Scientist: The target is the YcgL domain-containing protein from Halieaceae bacterium: MSECEPIEVDIYKTARRAETFLFVPAGVSPDAWPDGLADTFSPAERVMGLTLTAQQPLAAQPATEVMAAIKERGYFLQLPPNPISAVSPEESAEC
The starting antibody Fv, numbered sequentially along each chain, is: VH: QVQLVESGGGVVQPGGSLRLSCAASGFFFSLSAMHWVRQVPGKGLEWVAIIYPLGSLIYYADSVQGRFTISRDNSKKTLFLRMNSLRAEDTAVYYCAKQRYVGSSLAYWGQGTLVTVSS VL: DIQMTQSPSTLSASVGDRVTITCRASQGISNYLAWYQQKPGKAPKLLIYKASTLQSGVPSRFSGSGSGTEFTLTITSLQPEDFATYYCQQNYSFWTFGQGTKVEIK

Predicted complex (target, then binder):
């Protein structure tokens, strides 16, 4: 694995989806989000900005997986941890 | 660099109350689900409670439901457990733990704080 | 309400031995299974998650296998630092630990 460049991200929440966080590249406004995402995640509230690095074990839940998702899809959706298997975050699940 | 430090343990009589704290650093606390897990002397580990990052979802083990309250202060990066109506079987070392997002396992643990319920 | 049963409860072994610990779930849990190591006076340390994935920094002599209801932790060449108590834990529905397996020096 070669070194990955850091990614600046903005993190959003919405009252419509409890305990769910959306990570997008910094400066990408809600108007530029993919249509399906914007429809289900609006109104959105910015929680914080941060810099993700591949070596940073301090980032919210494995930084390399977040960075890979942003590279592949343009966003990462952190779902609430599943106390019941039918909605498991791991089962998003193209692992 | 992830650090979790529990405090507030001690000796308390049956029926009493106690509040545990867990100071967190070295990670984005406000984005992390947090747990309490206890270990009763002579027994194994028992999961106690989870609180989700924004505090809007909370679950308890049946053994503590209605008696214990988990809470968090994201601005102070602190997790709490308020324990009411304590019983002898609540005697344990109490750990706070940070959940791993992938796998939902407990990747980082504090050192624990001892709660003893005896007359 | 998923119960986890470990076997054996206690195991005596020598340095260099291959050690196997099993964990059985009362219902199917897919691969939502973790293994922890705990030494006296210390907090548990995560070894394996998702049944078979090593946590960062865990030696390769540890491995996990299984899915559904039967799971195994294997230490292929036991080292002096591996004498400890080991716990399995499911997180398919809530979080439930096995009762533990103590690995002692023979």
């Amino acid at each position: 694995m070669s070194e990955c460049e850091p990614i600046e991200v903005d993190i959003y929440k919405t009252a419509r989806r409890a305990e769910t966080f959306l990570f997008v590249p910094a400066g990408v406004s809600p108007d530029a989000w993919p249509d399906g995402l914007a429809d289900t995640f609006s109104p959105a509230e910015r929680v914080m900005g941060l810099t993700l690095t591949a070596q940073q074990p301090l980032a919210a839940q494995p930084a390399t997986e977040v960075m890979a998702a942003i590279k592949e899809r343009g966003y990462f959706l952190q779902l609430p941890p599943n106390p019941i298997s039918a909605v498991s975050p791991e089962e998003s699940a193209e692992c | 660099q992830v650090q979790l430090v529990e405090s507030g343990g001690g000796v308390v009589q049956p029926g009493g109350s106690l509040r545990l704290s867990c100071a967190a650093s070295g990670f984005f606390f406000s984005l992390s689900a947090m747990h309490w897990v206890r270990q009763v002397p002579g027994k194994g580990l028992e999961w106690v409670a989870i609180i989700y990052p924004l505090g809007s979802l909370i679950y308890y083990a049946d053994s503590v439901q209605g008696r214990f309250t988990i809470s968090r202060d994201n601005s102070k990066k602190t997790l709490f457990l308020r324990m009411n109506s304590l019983r002898a079987e609540d005697t344990a070392v109490y750990y706070c733990a940070k959940q791993r997002y992938v796998g939902s396992s407990l990747a980082y643990w504090g050192q624990g704080t001892l709660v003893t319920v005896s007359s | 309400d998923i119960q986890m049963t470990q076997s054996p409860s206690t195991l005596s072994a020598s340095v260099g031995d291959r050690v196997t610990i099993t964990c059985r779930a009362s219902q199917g849990i897919s691969n939502y299974l973790a293994w922890y190591q705990q030494k006296p006076g210390k907090a548990p340390k995560l070894l394996i998650y998702k049944a078979s994935t090593l946590q960062s920094g865990v030696p390769s002599r540890f491995s996990g296998s299984g899915s559904g209801t039967e799971f195994t932790l294997t230490i292929t060449s036991l080292q002096p630092e591996d004498f400890a108590t080991y716990y399995c834990q499911q997180n398919y529905s809530f979080w439930t630990f096995g009762q533990g397996t103590k690995v002692e020096i023979k």

Colleague: All the structures and binding effects here are computed predictions, and none has been measured.

Scientist: What happens with heavy-chain A33I and L106F?

Colleague: The candidate is predicted to bind far better and becomes the incumbent. The starting design has no reliable pose, but now I33 in CDR-H1 rests against the target's P81, while F106 in CDR-H3 makes no lasting contact. Isoleucine plausibly reaches a proline ring that alanine cannot, though the pairing leaves the credit unassigned.

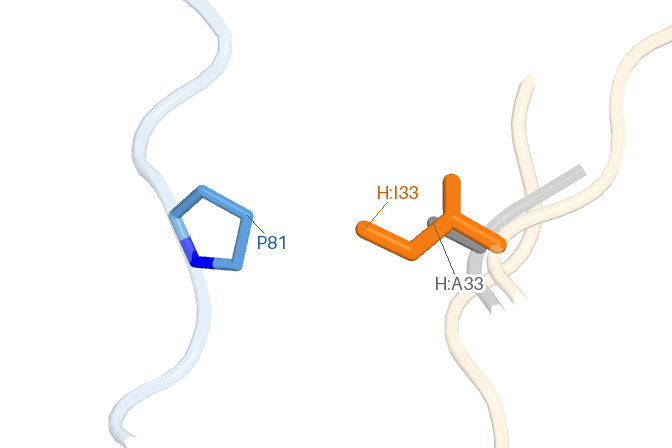
Heavy-chain A33I is shown near P81, with the old side chain gray, the new one orange and the target blue. The close-ups each come from a single predicted structure, whose polar contacts are dashed; the text follows the consensus of the predictions, so the two can differ.

Scientist: How about heavy-chain S56P with light-chain Y32M?

Colleague: This ranks far lower, with no dependable pose. S56 in CDR-H2 hydrogen-bonds to the target's E19 through both backbone and side chain, and Y32 in CDR-L1 bonds to the backbone of target S85, A86 and V87. Proline has no backbone NH and neither replacement has a hydroxyl, so both attachments probably suffer.

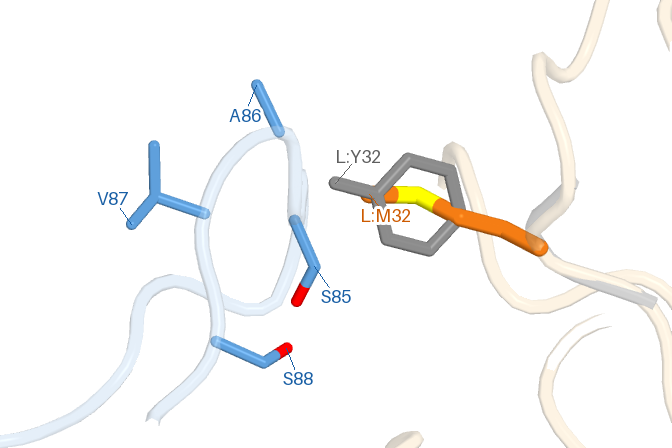
An overlay shows light-chain Y32M beside target S85 through S88.

Scientist: And heavy-chain S104A alone?

Colleague: It is predicted to bind worse. S104 in CDR-H3 only grazes the target's S88, and alanine has no stable contact. Elsewhere, heavy-chain R100 loses its salt bridge to target E91, and light-chain Y92 its backbone bond to target S85. The serine may help indirectly, by holding its loop in shape.

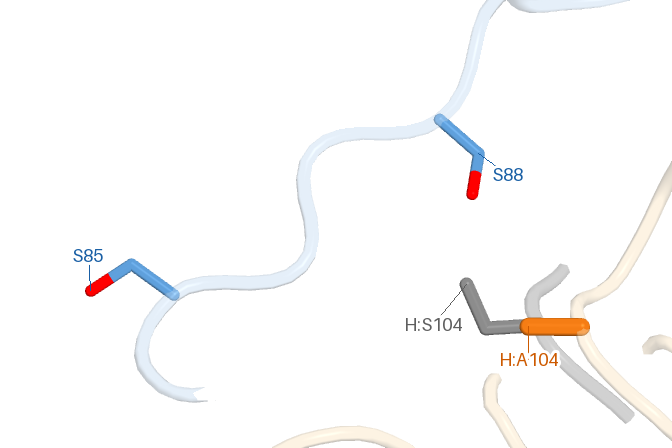
Heavy-chain S104A appears with target S85 and S88.

Scientist: What do heavy-chain F28E and light-chain Y92F do?

Colleague: They are predicted to destabilize the complex. F28 in CDR-H1 covers the target's M48, L50 and L58, whereas glutamate, a likely mismatch for that oily patch, keeps only M48. In CDR-L3, F92 brushes the target without tyrosine's backbone bond to S85. Heavy-chain Y101 gains a bond to the backbone of target L79 but leaves P62, and the salt bridge to E91 goes.

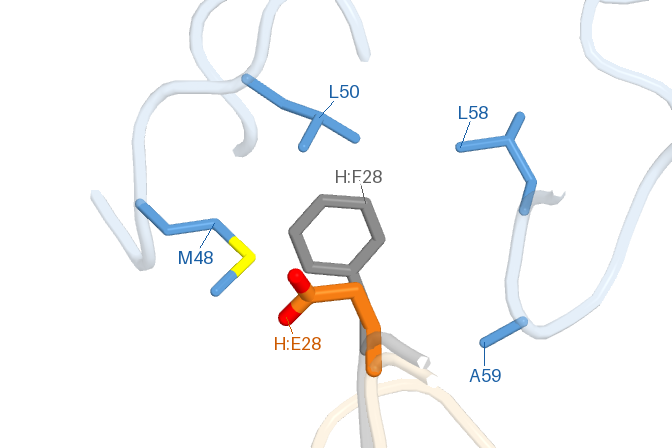
Heavy-chain F28E is drawn with target M48, L50, L58 and A59.

Scientist: How do heavy-chain F28L and L57M fare?

Colleague: The pair ranks higher, giving a new incumbent. L28 retains only the target's L50, and heavy-chain L31 loses target I11. In CDR-H2, however, M57 keeps leucine's contact with target E19 and adds P80. Methionine's longer, flexible side chain may help by spanning two target loops, although neither change is tested alone.

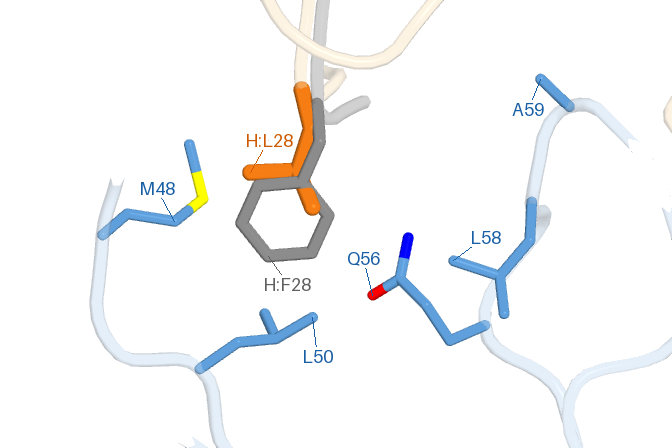
Heavy-chain F28L is shown among target M48, L50, Q56, L58 and A59.

Scientist: What about heavy-chain L28V and P53T?

Colleague: Predicted binding is far worse. V28 touches the target's M48 instead of L50. T53 in CDR-H2 keeps proline's contact with target F21 and adds a backbone bond to E19, and light-chain Y92 gains one to target A86. But heavy-chain L31 comes off F21, and light-chain K50 loses its salt bridge to target E90. The new bonds apparently cannot make up the difference.

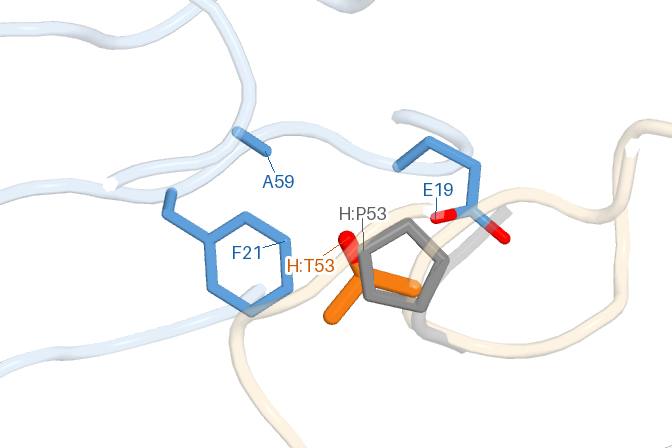
Heavy-chain P53T appears beside target E19, F21 and A59.

Scientist: Suppose we take heavy-chain Y52D and light-chain Y92T?

Colleague: That candidate ranks lower and adopts a different pose. Y52 in CDR-H2 lies against the target's E19, P80 and P81 and hydrogen-bonds to the P81 backbone. Aspartate touches F21 instead and sits close to E19, where like charges should repel. T92 trades its backbone bond with target S85 for one with R46.

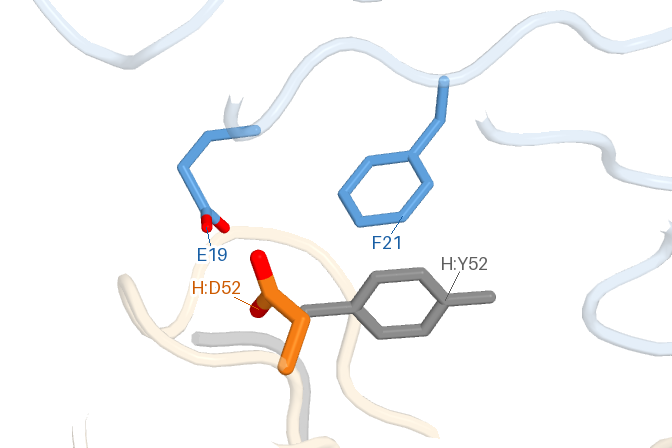
An overlay shows heavy-chain Y52D with target E19 and F21.

Scientist: And heavy-chain L31F with G55L?

Colleague: Together they are predicted to destabilize the complex greatly, and no convincing pose emerges. L31 in CDR-H1 nestles against the target's F21 and M48, while G55 in CDR-H2 makes a backbone bond to E19. A ring might crowd the first site, and leucine might resist a turn that glycine allows.

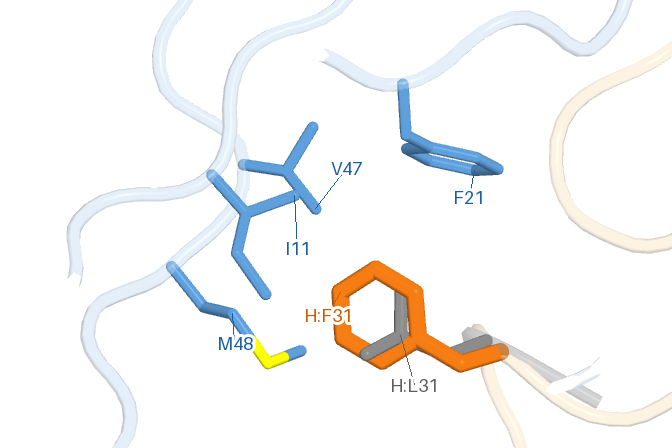
Heavy-chain L31F is overlaid near target I11, F21, V47 and M48.

Scientist: What comes of light-chain N91D and F94P?

Colleague: The candidate is predicted to bind worse, in another pose. These CDR-L3 positions normally hold the target's long C-terminal loop: N91 bonds to S85 through its backbone, and F94 both touches P83 and pairs backbones with it. Now D91 skims target V47 and P94 meets M48. The added charge or proline's missing NH could be responsible.

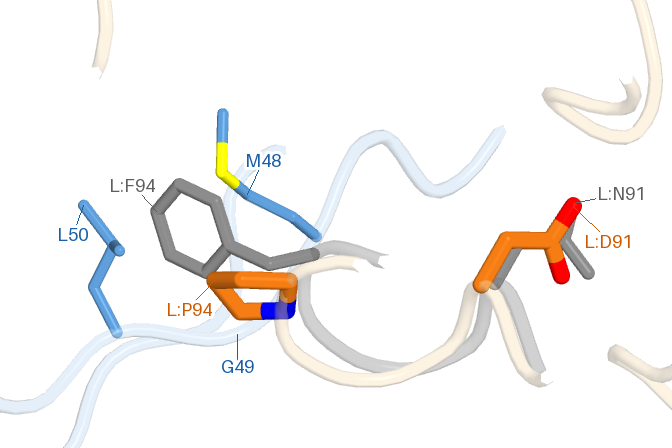
An overlay shows light-chain F94P and N91D with target M48, G49 and L50.

Scientist: How does heavy-chain I33A do alongside Y59W?

Colleague: It ranks far below the incumbent. I33 contacts the target's A59 and P81, but alanine hardly reaches A59. W59 in CDR-H2 meets target P83 just as tyrosine does, while light-chain Y92 loses its backbone bond to target S85. This fits the idea that position 33 needs some bulk, though the tryptophan may share the blame.

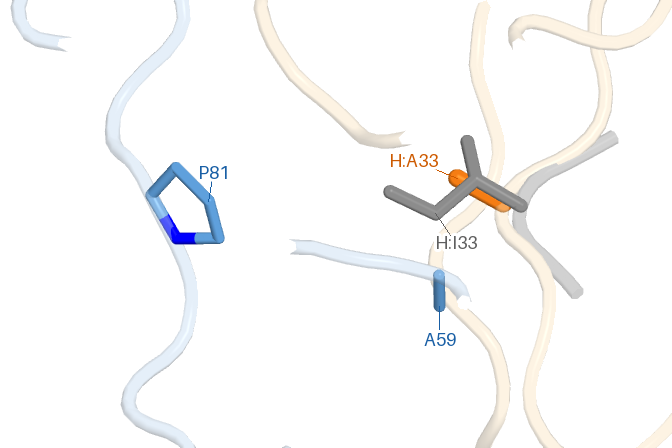
Heavy-chain I33A is drawn with target A59 and P81.

Scientist: What if heavy-chain L54I accompanies light-chain N91D?

Colleague: The result is predicted to bind far worse, and the pose changes. L54 in CDR-H2 fits against the target's K13, E19 and F21, with a backbone bond to E19. Isoleucine touches E19 and P81 without that bond. D91 again gives up target S85 and grazes V47. Both candidates carrying N91D dock differently, which makes it a suspect, as is isoleucine's branching near the backbone.

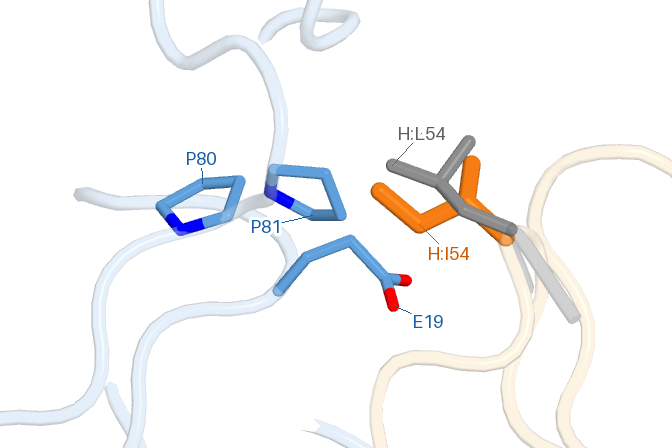
An overlay places heavy-chain L54I beside target E19, P80 and P81.

Scientist: And heavy-chain L31Y with light-chain Y32K?

Colleague: They rank far lower, without a trustworthy pose. In the incumbent, L31 contacts the target's F21 and M48, and Y32 lies along S85 and V87. Tyrosine may be too large at 31, as phenylalanine may be, and lysine at 32 replaces a flat packing surface with a flexible, charged chain.

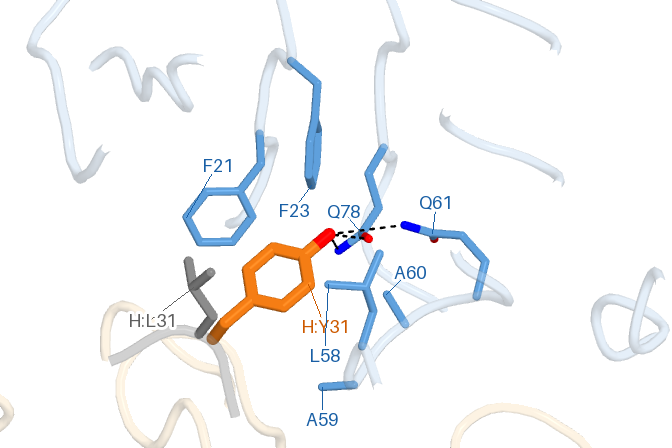
Heavy-chain L31Y appears with target residues including F21, F23, L58 and A59.

Scientist: What does heavy-chain L54K do by itself?

Colleague: It is predicted to destabilize the complex severely, leaving no credible pose. Lysine might seem a good partner for the target's E19, but leucine here also touches K13 and F21. A positive charge beside another lysine and an aromatic ring is probably a poor substitute for compact hydrophobic packing.

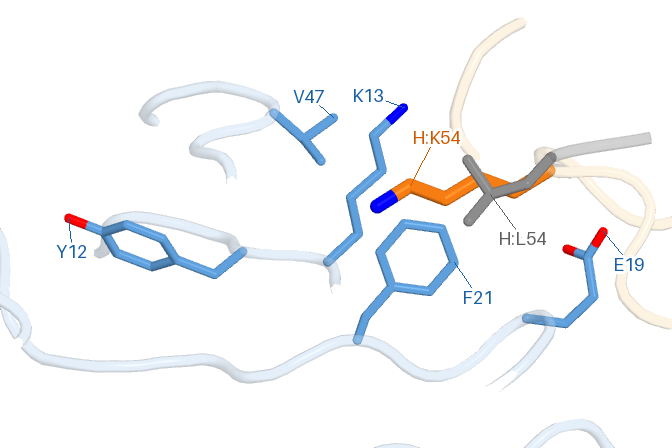
Heavy-chain L54K is overlaid near target K13, E19 and F21.

Scientist: How about heavy-chain L54G and M57I?

Colleague: This one ranks lower. G54 preserves the backbone bond to the target's E19 but loses leucine's packing on K13, E19 and F21. I57 touches E19 and P80, as methionine does. Heavy-chain L31 regains target I11, while the salt bridge to E90 disappears. The missing leucine is the likelier cause, suggesting that its backbone bond is only part of its value.

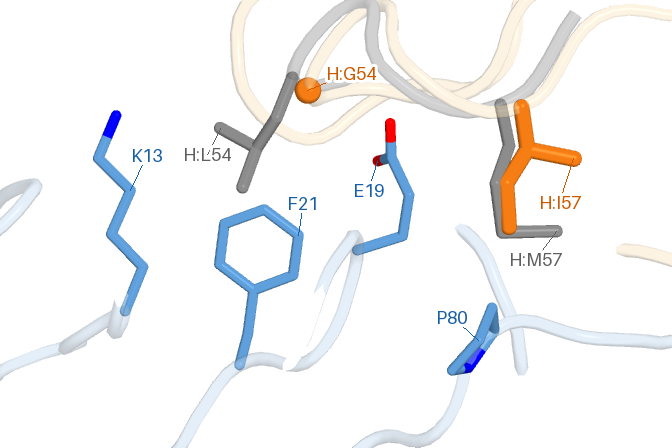
Heavy-chain L54G and M57I are shown with target K13, E19, F21 and P80.

Scientist: What happens with heavy-chain I33W and P53K?

Colleague: They are predicted to bind far worse, and the pose becomes uncertain. I33 sits against the target's A59 and P81, and P53 against F21. Tryptophan could overfill the first space, while lysine brings charge to a nonpolar contact and removes proline's rigidity.

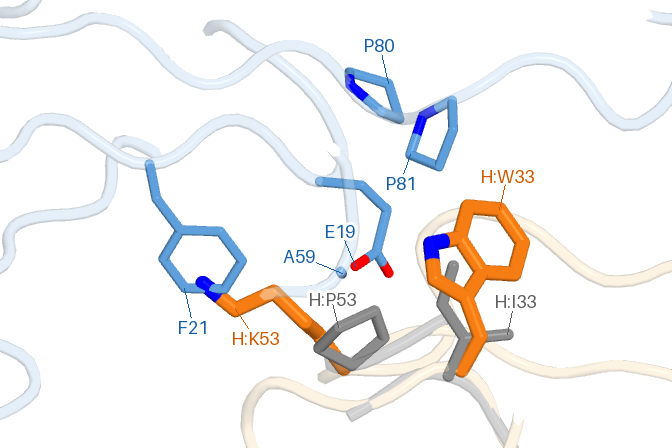
An overlay shows heavy-chain I33W and P53K near target E19, F21, A59, P80 and P81.

Scientist: And heavy-chain M57F with light-chain K50N?

Colleague: The combination ranks far lower, and the pose shifts. F57 loses methionine's hold on the target's E19 and P80, and neutral N50 in CDR-L2 cannot keep the salt bridge to E90. Heavy-chain S56 gains packing on E19, but heavy-chain I33 leaves target A59 and light-chain F94 leaves P83. The ring's stiffness, the lost charge or both may loosen the fit.

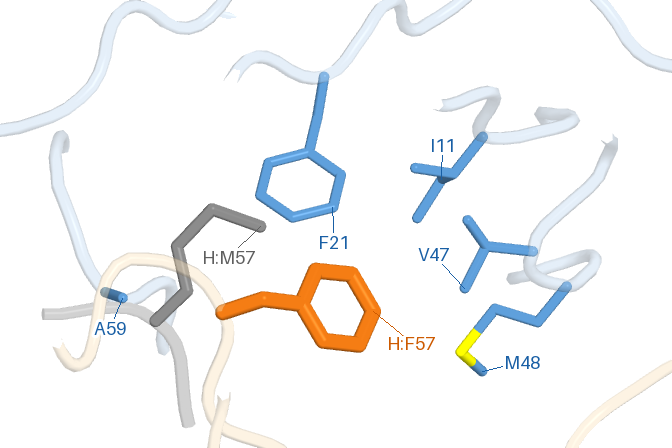
An overlay shows heavy-chain M57F with target I11, F21, V47, M48 and A59.

Scientist: What about heavy-chain A107D and light-chain N91S?

Colleague: These are predicted to stabilize the complex, and the candidate takes over as incumbent. Position 107 in CDR-H3 has no persistent target contact before or after, and S91 drops asparagine's backbone bond to target S85. The contacts do not explain the gain, but that bond appears dispensable.

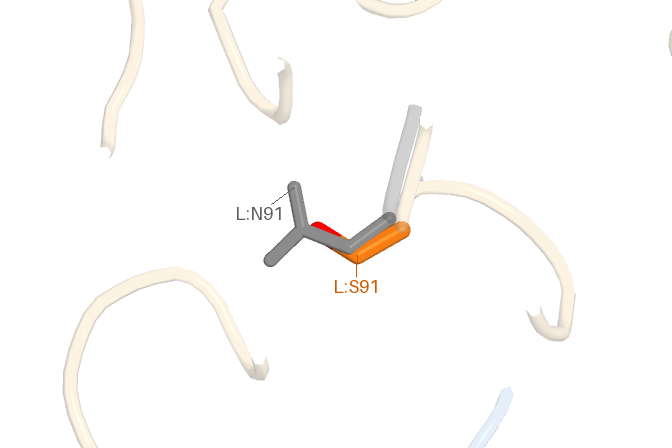
Light-chain N91S is shown with no target residue near enough to draw.

Scientist: How does heavy-chain R100Y fare?

Colleague: It is predicted to bind better and replaces the incumbent. By this point R100 in CDR-H3 has no steady contact, whereas tyrosine both hydrogen-bonds to the target's E91 and lies against it. Heavy-chain G103 gains a backbone bond to target S88 and light-chain Y49 packs against E91, although heavy-chain Y101 loses target A59. A stiffer side chain with a hydroxyl may hold this glutamate more consistently than arginine does.

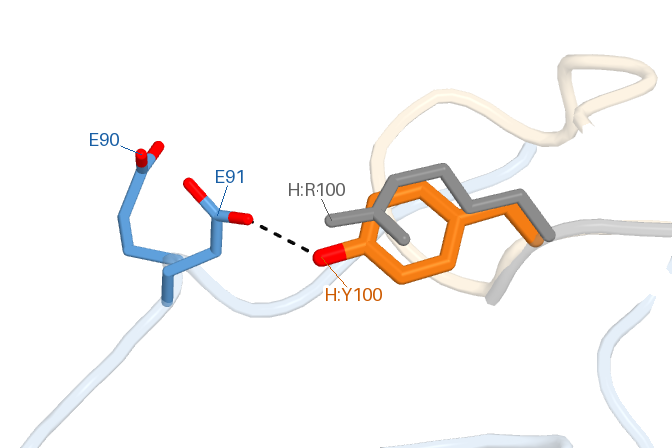
Heavy-chain R100Y is drawn beside target E90 and E91.

Scientist: Which design comes out best overall?

Colleague: That last candidate, which ranks far above the start and has a confidently predicted interface. It carries heavy-chain F28L, A33I, L57M, R100Y, L106F and A107D, plus light-chain N91S: VH: QVQLVESGGGVVQPGGSLRLSCAASGFLFSLSIMHWVRQVPGKGLEWVAIIYPLGSMIYYADSVQGRFTISRDNSKKTLFLRMNSLRAEDTAVYYCAKQYYVGSSFDYWGQGTLVTVSS VL: DIQMTQSPSTLSASVGDRVTITCRASQGISNYLAWYQQKPGKAPKLLIYKASTLQSGVPSRFSGSGSGTEFTLTITSLQPEDFATYYCQQSYSFWTFGQGTKVEIK

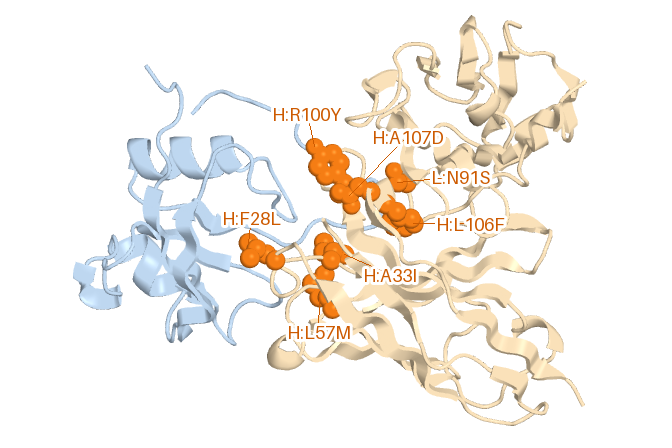
The final complex shows the target in pale blue, the binder in pale orange and the changed side chains as orange spheres.

Scientist: So what does this target want from a binder?

Colleague: The predictions favor medium-sized nonpolar side chains on the target's strands: heavy-chain L28 against L50, L31 against F21 and M48, and P53 and L54 against F21. The target's E19 takes hydrogen bonds from the backbone of heavy-chain 54 through 56 and from the S56 hydroxyl.

Along the target's C-terminal loop, heavy-chain I33, Y52 and M57 cover P80 and P81, while heavy-chain Y59 and light-chain F94 and W95 set rings against P83. Light-chain Y92 and Y32 bond to the backbone of target S85 and A86. The acidic end suits light-chain K50 at E90, and heavy-chain Y100 and light-chain Y49 at E91. Heavy-chain Y101 links target P89 with A60 through P62.

The clearest things to avoid are lysine at heavy-chain 54 and alanine at 104, each tested alone. Paired changes also argue, less firmly, against large rings at heavy-chain 31, 33 and 57, acids at heavy-chain 28 and 52 or light-chain 91, and proline where the backbone hydrogen-bonds to the target.